Fitting a helical minibinder to the phosphatase KdsC

How can a small protein grip a surface where charged groups, aromatic rings and exposed backbone lie side by side? Nonpolar atoms benefit from being covered, while polar ones need a partner for the water they give up. This is the problem posed by a site on KdsC, the 3-deoxy-D-manno-octulosonate 8-phosphate phosphatase from Bacteroidota.

The target sequence: MNYKELFIDITTVVLDVDGVLTNGEILLIPGMQPVRKMHSKDGYALQLAIRNGIRVAIITGGSSPEVKTRLESAGIKDIYLGASNKIEAYEDLKMCYDLKDEEILYMGDDLPDYDVMNLVGLAAAPQDAAPEIKSIAQYVSPIKGGEGCVRDVLEQLLKIQGKWARRQDRTW

The starting minibinder, 73 residues long: MSREERRRALEEEREGQLFRLENLRQAEARLLRELARGEGDPEETREVLRRVQALEEAVEAKIERLAEAIRAV

In silico complex, binder last:
Amino acid sequence: MNYKELFIDITTVVLDVDGVLTNGEILLIPGMQPVRKMHSKDGYALQLAIRNGIRVAIITGGSSPEVKTRLESAGIKDIYLGASNKIEAYEDLKMCYDLKDEEILYMGDDLPDYDVMNLVGLAAAPQDAAPEIKSIAQYVSPIKGGEGCVRDVLEQLLKIQGKWARRQDRTW
Amino acid sequence: MSREERRRALEEEREGQLFRLENLRQAEARLLRELARGEGDPEETREVLRRVQALEEAVEAKIERLAEAIRAV
């Protein structure tokens, strides 16, 4: 099946944080919480997807309050922190919204994402994801984690669904 | 695994379940609002609500068992 056809029926996008929304690096400064860097183009794309009726959820093993706050500011309501078992969080999300695997896009970059990525309708990975993850992804973004790979995937999703760059989307 | 390592693992699991419970409670609140506003199919919404509430109870029980296990390490 052409991977672009898998985008047609996607209603829900699930994202890992580290290695996807970030490049996986953290800045360690004594006396401060670990600092992460996120790309502004991803922030715009997240808001746009949500405005167009796409459900966006986060499943991360991390528990950073700063990351949660940033993602909430983009309009994301379903943020599963401390998810050492990503299958558990994934199944909770599906139950809460009565979702099917086939309507879900999951973007992950490393082995904790493997089992969820084998279940979803569309598995996506950033350019620098682990080889095992890229081998099961239907779409591998040419963009690295933290450099706009989420924007790349969301832009394709919205374009294929006819929801990209409409007049209402051209404002924050 | 050392006692300290086991305690830390249990504490991390309990923290994860607390985040999980928060998300389930938010889902419950959304579903209750949908019923109150007459949005969607009420029978389908009530069925999902029952599943969410049952899972909340199970997660609450798991959190308590983890707290007991942490005390026992």

All structures here are computer models, and all outcomes are predictions scored from them, not measurements.

At the start, the binder's first helix reaches target S63, K68, I79 to L81, E88, D92, C96 and Y97, while its second helix meets target M95 and C96. Each variant is made from the best design so far and compared with it. Substitutions always refer to the binder.

What does E15T/R20F, in the first helix, do? It scores far below the start. Binder E15 only grazes target S63, but R20 forms salt bridges with the target's helical E88 and D92. Phenylalanine cannot pair with acids, which may be why the variant has no reliable placement.

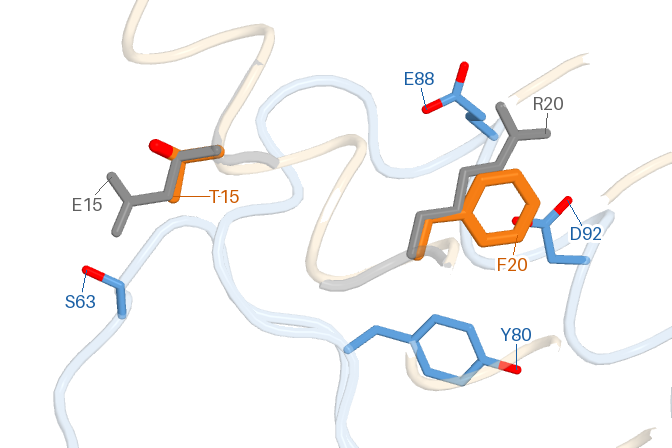
E15T/R20F overlaid on the earlier pose, with old side chains gray, new ones orange and target S63, Y80, E88 and D92 blue. Dashes in these pictures mark polar contacts in a single prediction; the text counts only contacts that most of the models share.

How do aliphatic side chains fare there, in E15L/R20I? Predicted affinity falls steeply, and no convincing complex forms. Isoleucine is smaller than phenylalanine but equally uncharged, so the missing salt bridges are again a likely cause.

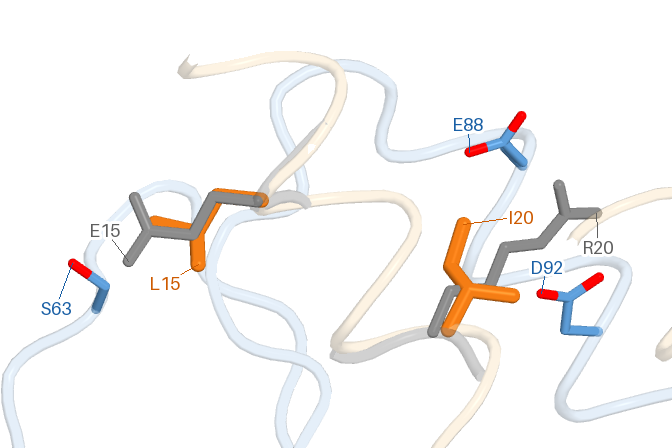
E15L/R20I on the earlier pose, near target S63, E88 and D92.

What about R30F/R51I, one substitution in each helix? The predicted loss is large. Binder R30 hydrogen-bonds to the backbone of target C96 and rests against Y97, while binder R51 lies on target M95. Neither new side chain can donate a hydrogen bond, and the binder's position becomes uncertain.

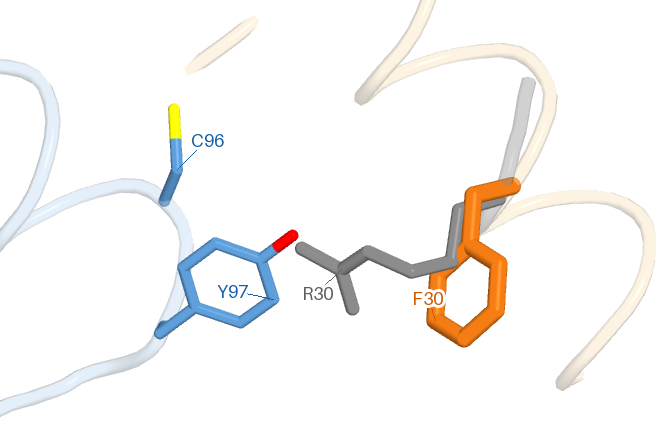
R30F on the earlier pose, beside target C96 and Y97.

What happens with the small polar residues of R20N/R30S? This variant is far inferior by the score and has no dependable pose. Asparagine and serine can hydrogen-bond, but probably lack the arginines' reach toward target E88, D92 and C96, and neither carries a charge.

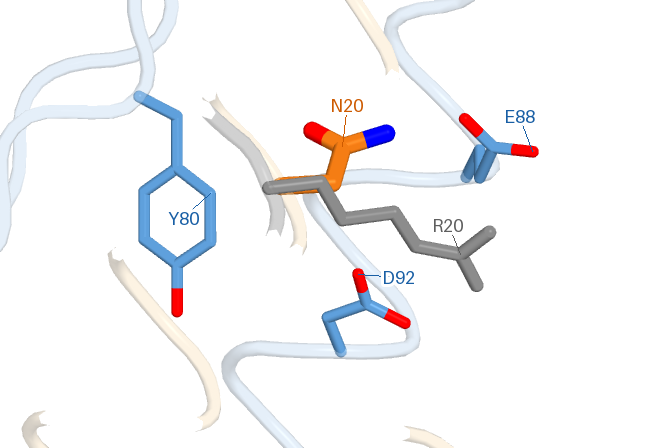
R20N on the earlier pose, with target Y80, E88 and D92.

What comes of enlarging two nonpolar residues with F19W/V48I? Predicted affinity rises, and this becomes the best design so far. Binder W19 keeps the phenylalanine's contacts with target loop residues S63 and L81 and adds G82. In the second helix, I48 meets target Y97, where valine met C96, and binder R30 gains a hydrogen bond to that tyrosine. Broader packing plausibly helps, though neither substitution can be credited alone.

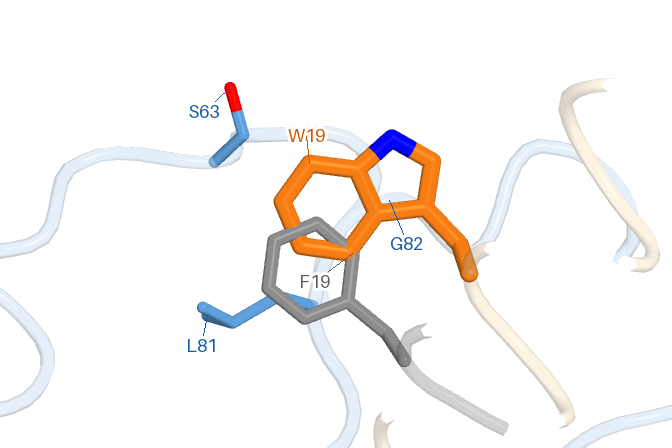
F19W with target S63, L81 and G82.

With W19 and I48 carried forward, what does R20M/R51E do? It is expected to reduce affinity greatly. Before, binder R20 pairs with target E88 and D92, and binder R51 touches target C96 and D98. Afterward the binder sits differently, with M20 against target D9 and E51 salt-bridged to target K4. Losing positive charge probably makes the original, acidic site less suitable.

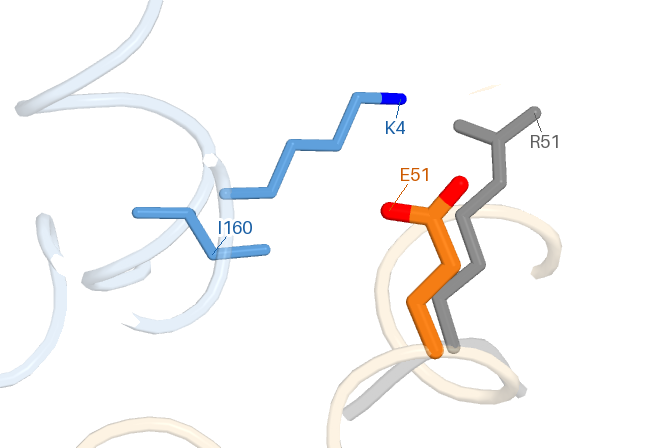
R51E near target K4 and I160, with the old binder overlaid on the new pose.

How does R20N/I48Y compare? It scores far lower and cannot be placed with confidence. Asparagine gives up the charge that pairs with target E88 and D92. Tyrosine might also crowd target Y97, where isoleucine fits, but its effect cannot be separated.

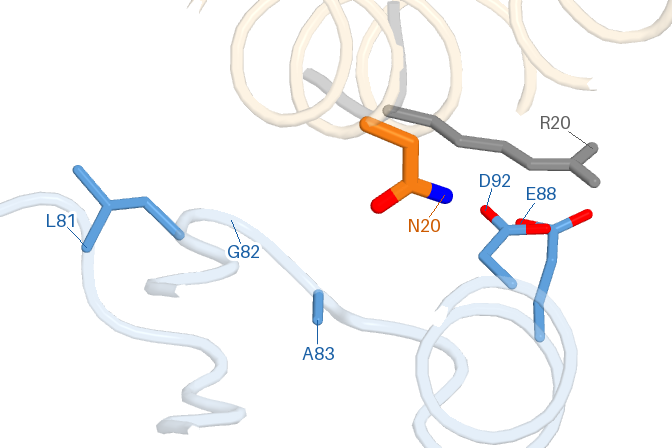
R20N on the earlier pose, among target L81, G82, A83, E88 and D92.

What if R30L/E34Q removes two opposite charges from the first helix? Predicted affinity drops sharply. In the best design so far, binder R30 forms a salt bridge with target D78, hydrogen-bonds to Y97 and lies against the like-charged K77, which binder E34 pairs with. Neither L30 nor Q34 holds a lasting contact, and the binder shifts, suggesting that this charge network helps position it.

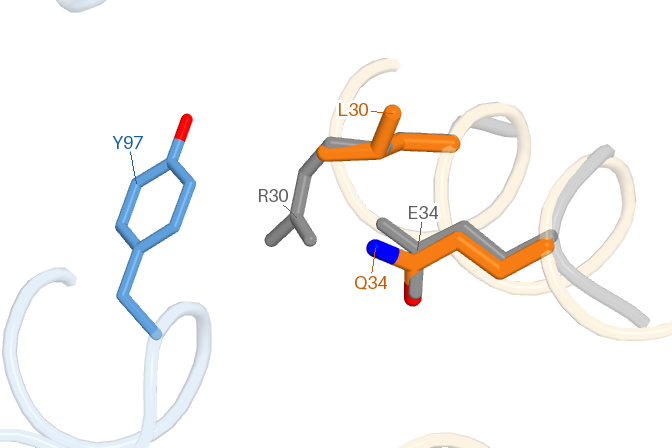
R30L/E34Q near target Y97, with the old binder overlaid on the new pose.

Where does N23I/R30E lead? To a large predicted loss, with no trustworthy pose. Binder N23 touches target Y80 and hydrogen-bonds to the L81 backbone, a bond that isoleucine's side chain cannot make. Glutamate at position 30 could suit target K77, but would probably repel D78.

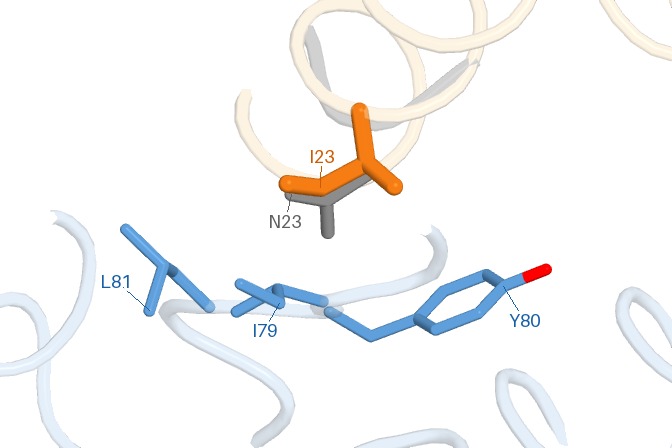
N23I on the earlier pose, beside target I79, Y80 and L81.

What is the effect of A27I/E56I? It scores above the best design so far and takes its place. Neither original residue touches the target consistently. Binder I27 now reaches Y80 on a target strand, while I56, in the second helix, still has no regular partner. Covering the ring is the likelier explanation, although the two substitutions are not tested apart.

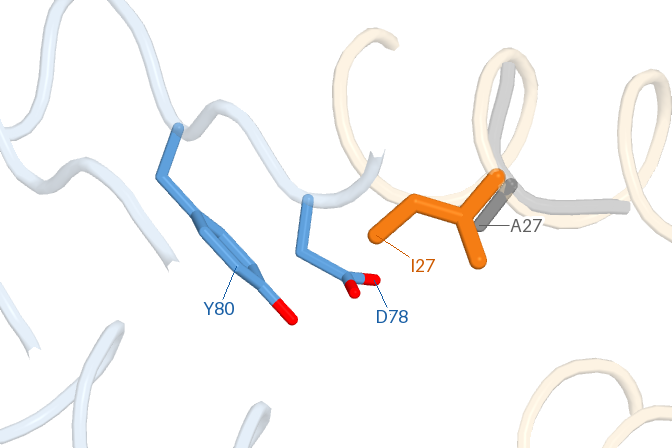
A27I with target D78 and Y80.

With I27 and I56 also in place, how does Q17K/N23M fare? It is much inferior by the score. Binder K17 turns a hydrogen bond with target E88 into a salt bridge, while M23 stays on target Y80 but loses the L81 backbone bond. Binder W19 leaves target S63 for A83 and bonds to the backbone of L81 and G82, and binder R51 loses a hydrogen bond to the target's C96 backbone. The new contacts apparently do not repay those lost.

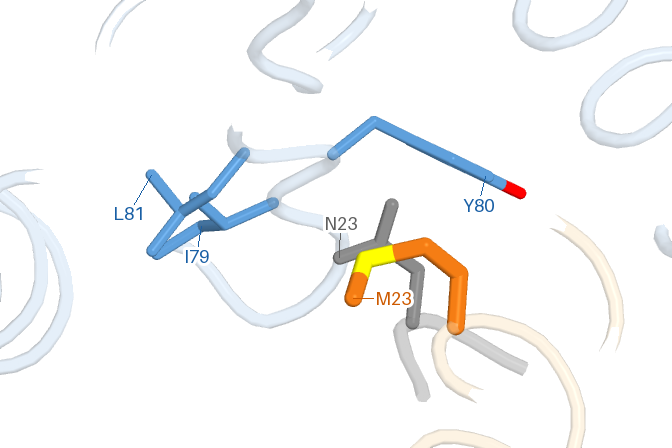
N23M with target I79, Y80 and L81.

What does R30W/I48L bring? A large predicted loss. Binder L48 touches target Y97 as isoleucine does, but W30 merely rests on target K77, without arginine's links to D78, Y97 and the K77 backbone. The salt bridge from binder E34 and the backbone bond from binder R51 also disappear. Bulk seems a poor replacement for this polar network.

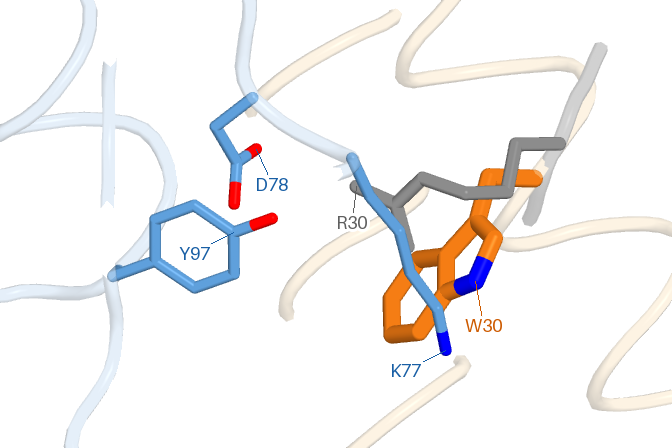
R30W with target K77, D78 and Y97.

What if arginine moves along the helix, as in Q17R/R20Y? Predicted affinity falls a long way, and the model finds no clear placement. Binder Q17 originally hydrogen-bonds to target E88, while R20 pairs with both E88 and D92. The net charge is unchanged, so where the charge sits appears to matter.

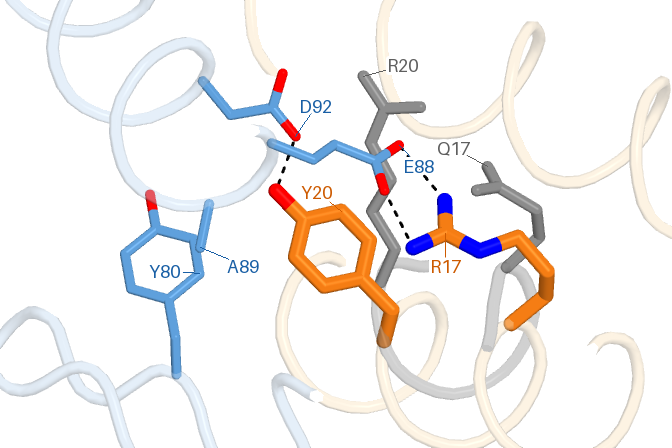
Q17R/R20Y with target Y80, E88, A89 and D92.

How does R30L/I48M turn out? It scores below the best design so far, a plain loss rather than a large one. Binder M48 stays on target Y97, and L30 touches target K77 but gives up arginine's polar bonds. Binder R51 loses its bond to the target's C96 backbone. A new contact between binder L24 and target D92 may soften the loss, but the contacts do not clearly explain its size.

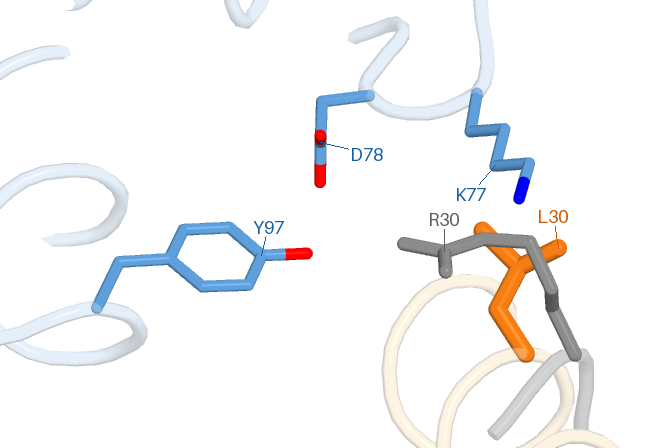
R30L with target K77, D78 and Y97.

What follows from R20W/N23M? It is expected to reduce affinity severely, and no credible pose emerges. The new side chains can supply neither the salt bridges to target E88 and D92 nor asparagine's bond to the L81 backbone, and their added nonpolar surface seems not to compensate.

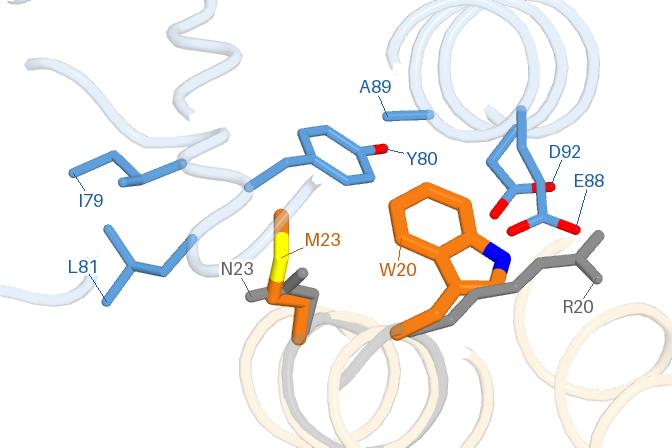
R20W/N23M on the earlier pose, near target I79, Y80, L81, E88, A89 and D92.

The best design overall carries F19W/A27I/V48I/E56I. It scores far above the start, and its interface is predicted with confidence.

Its sequence: MSREERRRALEEEREGQLWRLENLRQIEARLLRELARGEGDPEETREILRRVQALIEAVEAKIERLAEAIRAV

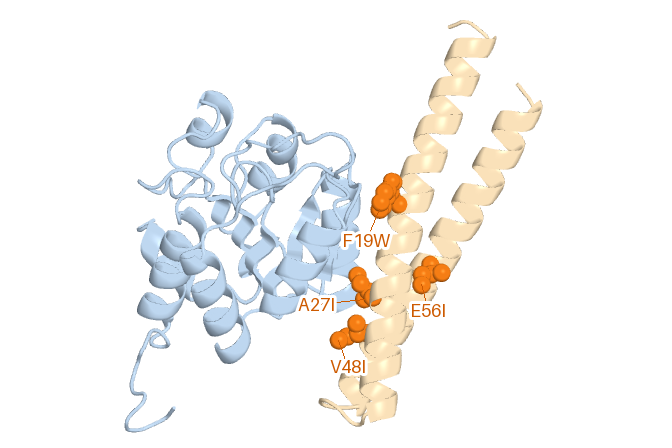
The whole final complex, with the target pale blue, the binder pale orange and side chains that differ from the start as orange spheres.

What, then, does this target want from a binder? The predictions favor a first helix with well-placed polar groups: R20 for the target acids E88 and D92, N23 for the target's L81 backbone, and R30 with E34 for target K77, D78 and Y97. Binder Q17 and Q26 add hydrogen bonds to target E88 and K68, respectively.

Around these groups, the predictions favor generous nonpolar packing: tryptophan at binder position 19 against the target loops, isoleucine at 27 on target Y80 and isoleucine at 48 on target Y97. Binder R51, V52 and L55 complete the cover over target D92, M95, C96 and D98.

They disfavor replacing binder R20 or R30 with nonpolar or short polar residues, putting acids at positions 30 or 51, and making position 23 nonpolar. Because every substitution comes paired with another, these preferences are inferred from recurring patterns, which favor adding packing while keeping the salt bridges and backbone hydrogen bonds.